A methionine juts from one of this target's helices, and the starting binder gathers two isoleucines and a tyrosine around it. The target is an MPN domain-containing protein from Nitrospira, possibly a single domain of it, and the binder is an 80-residue helical minibinder. Every structure and effect described here is computed, with each predicted complex judged at its interface and nothing measured in a lab.

Target sequence: MADLVIPKSIREDIIAHAKELTPYECCGLLAGNNGVVSHLYRIKNIVAMEGAQNLSSFDSAKAAHLERLSPEERAEIAFVMDMQDFSSAKKDMRNNGLDLQVVYHSHPHDPARPSITDIKIATDYEEIWPKINLPLPAYLIVSLMNTEPDTKTYWIKSGHVTPADILIR

Starting binder: MDRPPASGRTPEEEAEIYAEIFGLDPEKKRELLEKMRRIYEFVRELWEKAKASGDPAEMRAVRFLAAMLAIRAVLEVLRR

Structure prediction before any mutation:
């Protein structure tokens, strides 16, 4: 039995979302019940909000505690979901009797594998999901590094990454 | 004054959103707001430097830091 069932149309919508946001990461949520996905919520990635014309300044390495991040981690600053979009999606899930199933994001220039930063964020959120009455989600990454998009889905629990068994229909 | 660095929202607006997501009572909401204001003060100087530098990676790093601090603040409030 597959861990997750994702409609083909939703997979294509995730890929479309990723392509629209390149070279920035996109993110979003997939909702459904008992591993069967039925709804997609696009969430603004606040790390990507500035756009090209808004890239006129940045932080020094010291300012962001970047000394604690490797060069690879700094280059792969993960997505950060806009909390207003998240709140709206959560309300819609509740109104429709849906549970969170997947958190997705894109890697415009990297493989479909969780970065060290992705794992740290997932670990921080592990305590949060039950506190807001949502199940532990899987994490889907769409990579646009190559011409053909690659999608991979993982469970991330206590820092341990395992592949999720996916059925696309 | 310039907009806050992480989300473009004030600490008051951010605290309200998190309070709604997590169902915080008024006392926990006030505590979260106080923590959010301290986060804003801490990252404001960093954000101005990031803006002046012109490197988009630095701006992304400050946004990430602010978001991580905000999540940790929420967890602290929820654990009490």
């Amino acid at each position: 039995m597959a861990d997750l069932v994702i409609p083909k149309s939703i997979r294509e919508d995730i890929i479309a979302h990723a392509k629209e946001l390149t070279p920035y990461e996109c993110c979003g949520l997939l909702a459904g019940n008992n591993g069967v996905v039925s709804h997609l919520y696009r969430i603004k990635n606040i790390v990507a909000m500035e756009g090209a014309q808004n890239l006129s300044s940045f932080d020094s390495a010291k300012a962001a505690h970047l000394e604690r991040l490797s060069p690879e981690e700094r280059a792969e600053i993960a997505f950060v979901m806009d909390m207003q979009d998240f709140s709206s999606a959560k309300k819609d899930m509740r109104n429709n009797g849906l549970d969170l199933q997947v958190v997705y994001h894109s890697h415009p220039h990297d493989p479909a594998r969780p970065s060290i930063t992705d794992i740290k964020i997932a670990t921080d959120y592990e305590e949060i999901w039950p506190k807001i009455n949502l199940p532990l989600p899987a994490y889907l990454i769409v990579s646009l590094m190559n011409t053909e998009p690659d999608t991979k889905t993982y469970w991330i629990k206590s820092g341990h990454v395992t592949p999720a068994d996916i059925l696309i229909r | 004054m310039d907009r806050p660095p992480a989300s473009g929202r004030t600490p008051e607006e951010e605290a309200e959103i998190y309070a709604e997501i997590f169902g915080l009572d008024p006392e926990k909401k006030r505590e979260l707001l106080e923590k959010m204001r301290r986060i804003y003060e801490f990252v404001r100087e960093l954000w101005e430097k990031a803006k002046a530098s012109g490197d988009p990676a630095e701006m992304r790093a400050v946004r990430f830091l602010a978001a991580m601090l905000a999540i940790r603040a929420v967890l602290e409030v929820l654990r009490r």

That methionine is the target's M83, and its partners are I17, Y18 and I21 on the binder's first helix. Next to them, binder F22 rests on target I128 and I132. The binder's third helix runs across a second stretch of surface, from the target's V47 to its K131. Around the edges, binder R9, E20, R72 and R79 form salt bridges with target D82, K91, D124 and E127, respectively.

Each design mutates the best one so far, the incumbent, and is compared with it. The first is M59→R, on the third helix, where the methionine has no lasting contact with the target. The modelled interaction stays about the same. The binder shifts, but the arginine finds no regular partner either, so the starting design remains the incumbent.

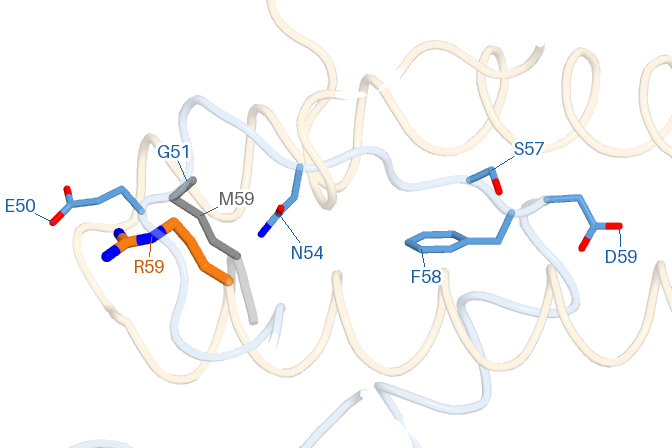
M59→R near target E50, N54 and D59, with the old side chain in gray, the new one in orange and the target's residues in blue. Here and below, any dashes link polar atoms that lie close in one sampled model; the text goes by what most predictions agree on, which may be fewer bonds.

I21→L/M59→E puts an acid at that same position and changes an isoleucine that nestles among the target's M83, F86, S87 and I132. Again the predicted strength hardly moves. In an adjusted pose, the leucine gives up M83 and picks up the target's K90, while the glutamate stays unengaged. Leucine is as large and greasy as isoleucine but branches differently, which may explain an even trade.

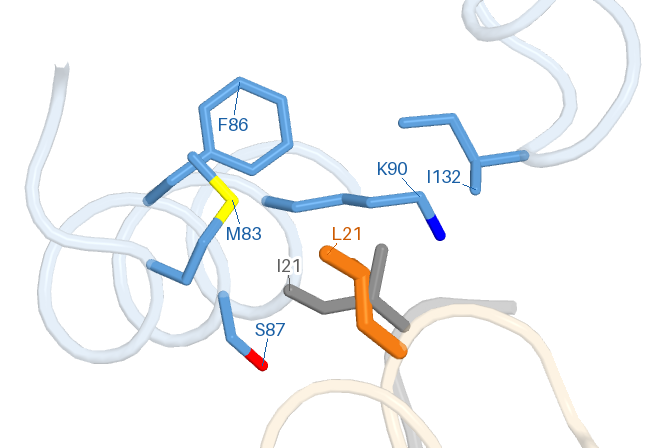
I21→L among target M83, F86, S87, K90 and I132.

P4→T replaces a proline in the binder's opening loop that makes no consistent contact. The result is a draw in the model. Threonine also stays off the target, and although a change of pose brings binder P56 against target Q53, that brings no evident benefit.

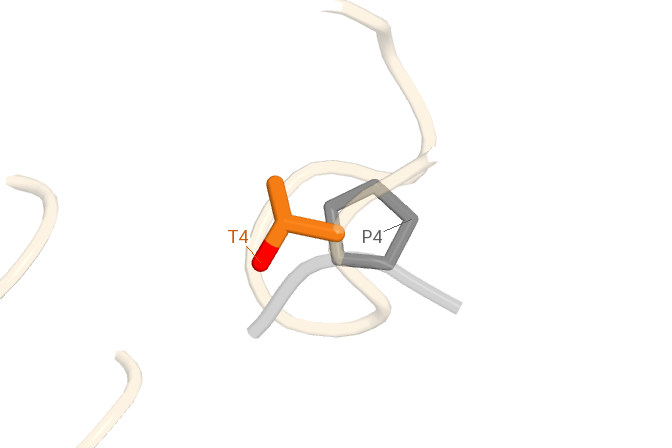
P4→T, with no target residue near enough to draw.

E58→D shortens an acidic side chain on the third helix, another with no settled partner. Predicted binding holds level. The binder repositions, but the aspartate keeps the same charge and likewise engages nothing, so there is probably little to gain or lose.

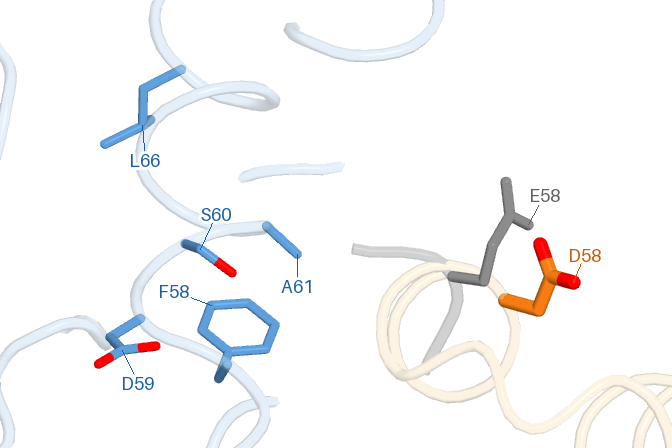
E58→D near target F58, D59, S60 and L66.

I21→L/A52→K revisits the isoleucine beside the target's M83 and F86, together with a second-helix alanine that has no stable contact. The modelled interaction is neither stronger nor weaker. Leucine now meets target F86, K90 and I132, the lysine finds no partner, and the altered pose lets binder R63 reach target M49. Both leucine designs suggest that this hydrophobic patch tolerates a small change of shape.

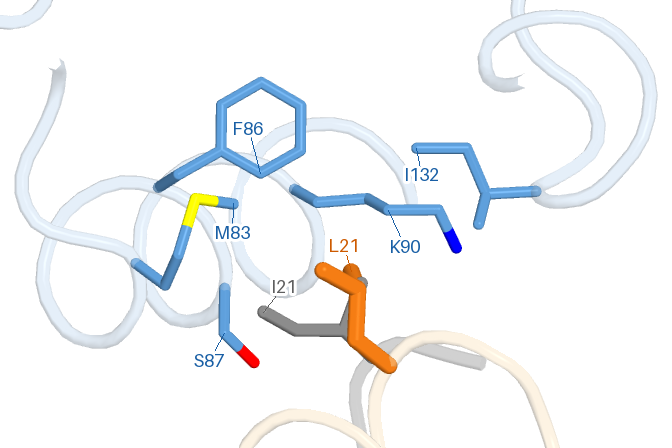
I21→L beside target F86, K90 and I132, with M83 and S87 also drawn.

M59→E tests the glutamate alone, in place of the unengaged methionine. It makes no real difference to the prediction. The pose moves and the new side chain remains free. With methionine, arginine and glutamate all faring alike, position 59 seems to contribute little in the starting design.

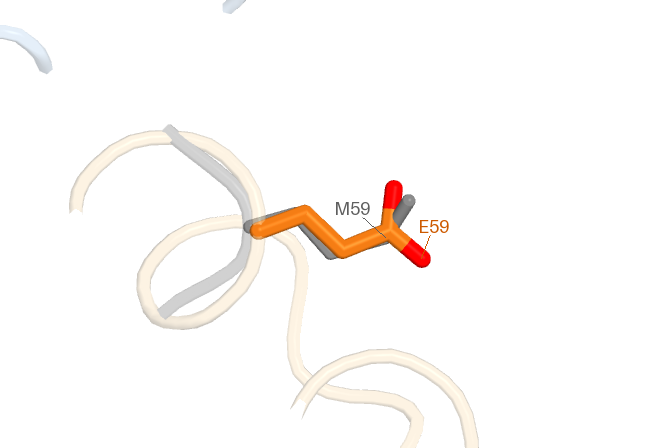
M59→E, with the old binder overlaid on the new pose and no target residue within drawing range.

F22→Y adds a hydroxyl to the first-helix ring that lies against the target's I128 and I132. The modelled interaction gets weaker, and the binder can no longer be placed with confidence, so the new contacts are unknown. A plausible reason is that a hydroxyl pressed against isoleucines loses its water without gaining a hydrogen bond. The incumbent keeps its phenylalanine.

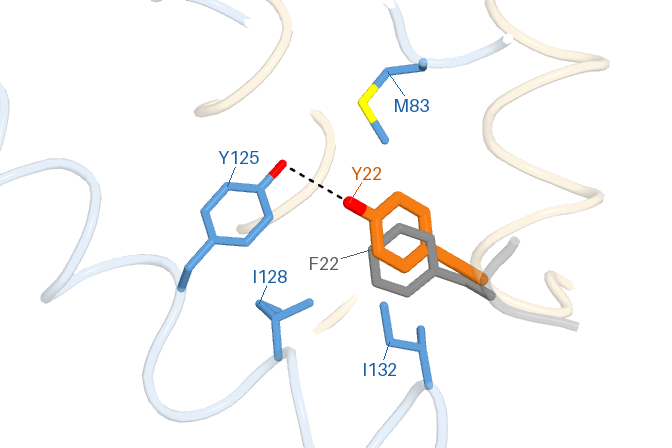
F22→Y near target M83, Y125, I128 and I132.

E58→F/F64→R makes two changes on the third helix, where the glutamate is free and the phenylalanine leans on target T117 and I121. This design comes out weaker in the model and has no reliable pose. A long, charged arginine may fit badly where the ring was, or a new phenylalanine at 58 may disturb the docking. The pair cannot tell us which.

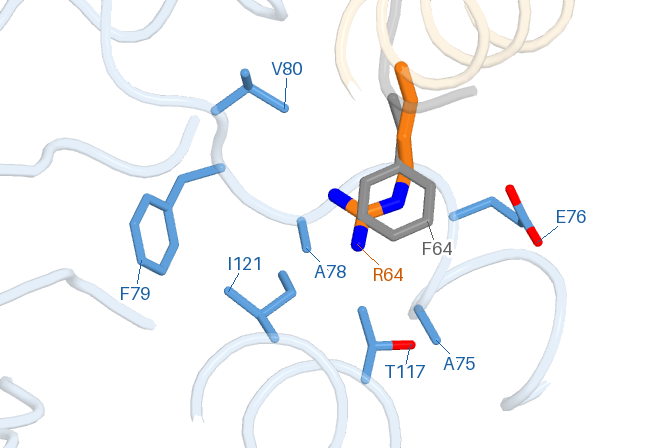
F64→R near target E76, A78, V80, T117 and I121.

R63→Q removes a third-helix arginine that hydrogen-bonds to the backbone of target I46 and lies along V47 and E50. Computed binding is essentially unchanged. Glutamine only grazes the target's I46 and M49, and binder L75 loses target E127. As the pose moves, however, binder E58, F64 and L69 meet target K62, L69 and R68, respectively, which may make up the difference.

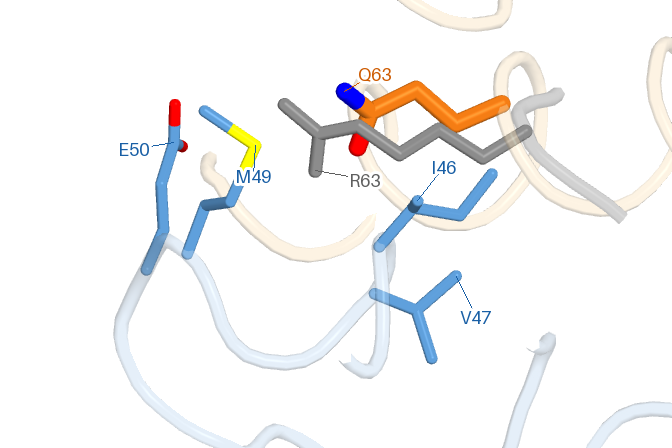
R63→Q beside target I46, V47, M49 and E50.

R72→Q takes the charge off a residue farther along that helix, the salt-bridge partner of target D124. The modelled interaction holds steady. The binder shifts and the glutamine just brushes D124. Exposed salt bridges often add little, since water serves both charges well, and this may be such a case.

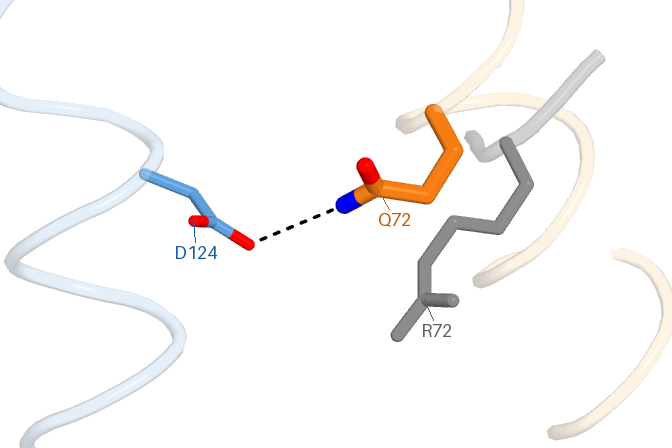
R72→Q next to target D124.

A57→Y puts a large aromatic residue near the start of the third helix, where alanine has no dependable contact. The modelled interaction gets stronger, and this design becomes the incumbent. In a shifted pose, the tyrosine lies against target R74 and hydrogen-bonds to its backbone. It probably helps by spanning a gap that alanine cannot, offering a ring for packing and a hydroxyl suited to this polar stretch.

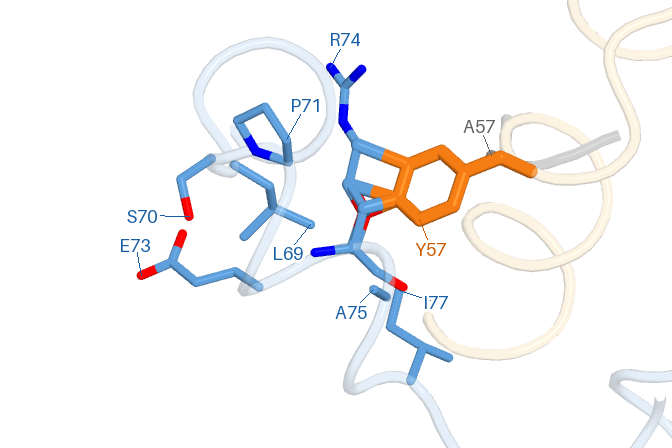
A57→Y near target E73, R74, A75 and I77.

With Y57 in place, Y40→A strips a ring from the second helix, where it has no regular contact with the target. The prediction ends up about even with the incumbent. Alanine makes no contact either, and the pose shifts enough for binder F64 to lose target V47. The tyrosine seems dispensable at the interface, though that says little about its role in the binder's own fold. It stays.

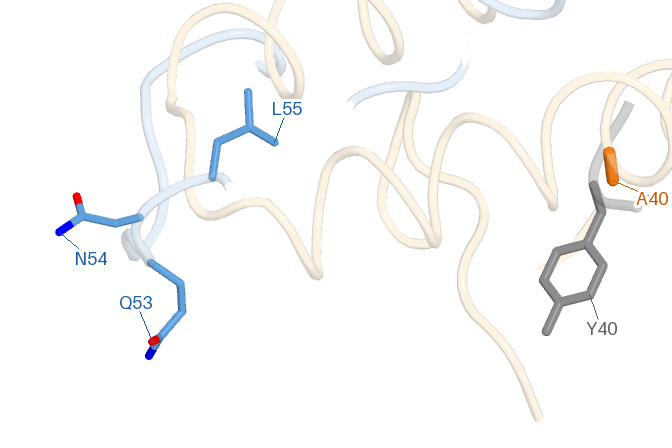
Y40→A near target Q53, N54 and L55.

F64→Q swaps an aromatic ring for a neutral amide. In the incumbent's pose, that ring sits against the target's V47, I77 and V80. The change strengthens the modelled interaction, and Q64 joins Y57 in a new incumbent. Glutamine keeps the contact with V80 and hydrogen-bonds to the backbone of target E76 and A78, while the binder resettles with its P56 against target H65.

The likely lesson is that a site lined with greasy side chains can still expose backbone groups that a phenyl ring cannot satisfy. Polarity alone may not be enough, given the weaker design with arginine here, although that one also carried E58→F and lacked Y57.

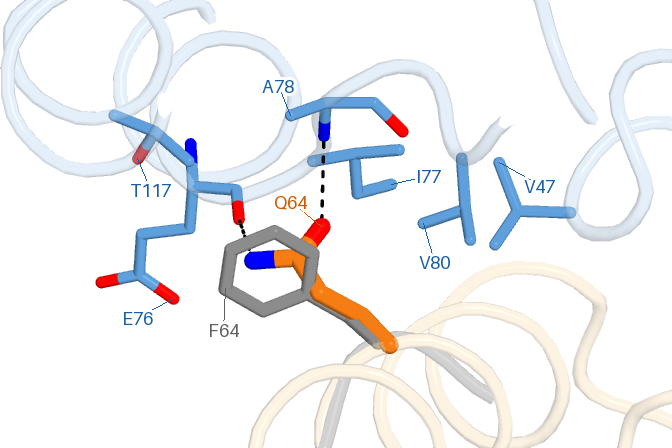
F64→Q among target V47, E76, I77, A78 and V80, with the old binder overlaid on the new pose.

E14→S shortens a first-helix glutamate that only skims the target's M83. The modelled interaction becomes far weaker. Serine actually packs against M83, so the contacts do not explain the loss. Serine is a poorer helix former than glutamate and might unsettle this helix, but that is a guess. The incumbent keeps E14.

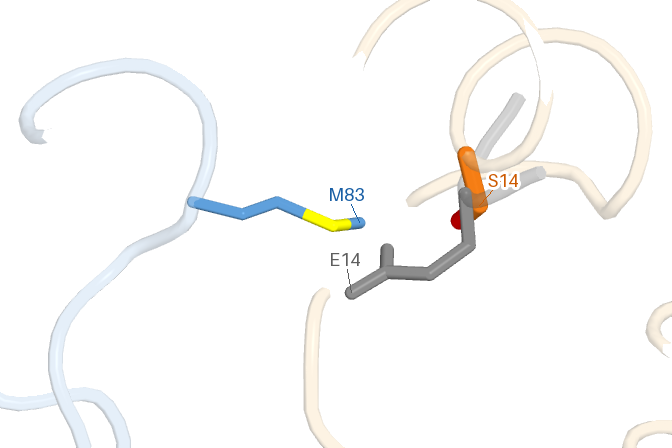
E14→S beside target M83.

A6→V/M59→R combines an opening-loop alanine that lightly touches target I46 with the third-helix methionine, which still has no steady partner. Predicted binding grows stronger, and the incumbent takes on both mutations. Valine makes glancing contact with the target's I46 and M49. The arginine now lies against target E50 and forms a salt bridge with it, while binder L75 loses target K131.

M59→R made no difference in the starting design, so the pose reached with Y57 and Q64 may be what brings E50 within reach. Valine is never tested alone, however, and the gain can be credited only to the pair.

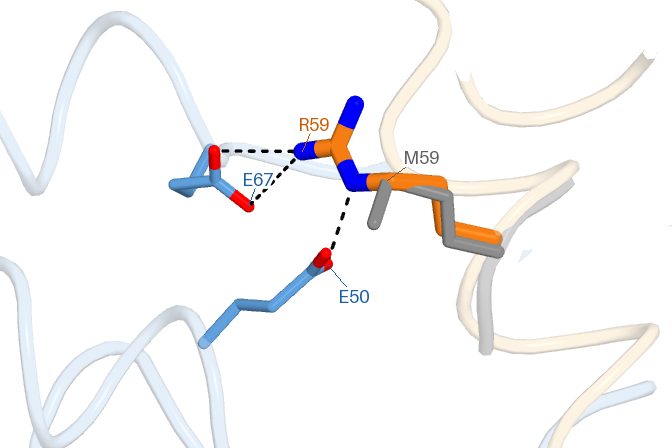
M59→R near target E50 and E67.

That design is the best overall. It carries A6→V/A57→Y/M59→R/F64→Q, its predicted interface is confident, and its modelled interaction is far stronger than that of the starting binder.

Final binder: MDRPPVSGRTPEEEAEIYAEIFGLDPEKKRELLEKMRRIYEFVRELWEKAKASGDPYERRAVRQLAAMLAIRAVLEVLRR

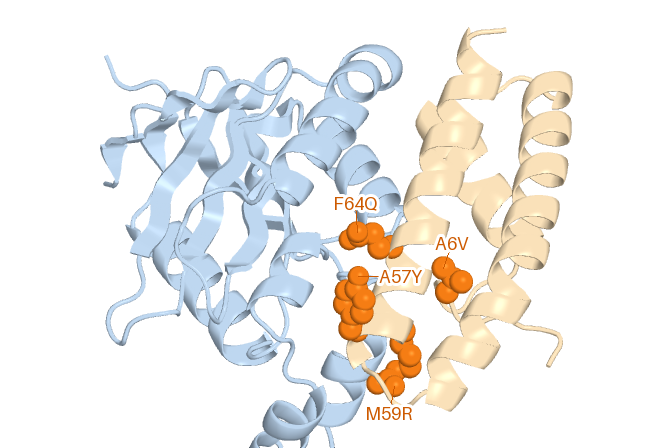
The whole final complex, with the target in pale blue, the binder in pale orange and the side chains that differ from the start as orange spheres.

For this target, the predictions favor a hydrophobic anchor with well-placed polar groups beside it. Binder I17, Y18 and I21 cover the target's M83, while F22, I71 and L75 gather around its I128. Leucine appears acceptable at binder position 21, but 22 does better without a hydroxyl. Serine is best avoided in place of E14, even though that glutamate hardly touches the target.

The predicted gains center on the early part of the third helix. Position 57 favors a large side chain that can both pack and hydrogen-bond: in the final model, its tyrosine rests on target E73 and I77 and bonds to E76. Position 64 favors a neutral amide that can reach the backbone of target E76 and A78, and the combination of R64 with F58 is one to avoid.

Charge seems to matter more selectively. Binder R59 and R63 both end up paired with target E50, and R9, E20 and R79 hold their original salt bridges. Yet glutamine could replace R63 or R72 in the starting design at no clear predicted cost, and R72 finishes near a like charge, the target's K120. The models favor a positive charge at 59 only in the company of the other mutations, and they show little reward for changing side chains that stay clear of the target.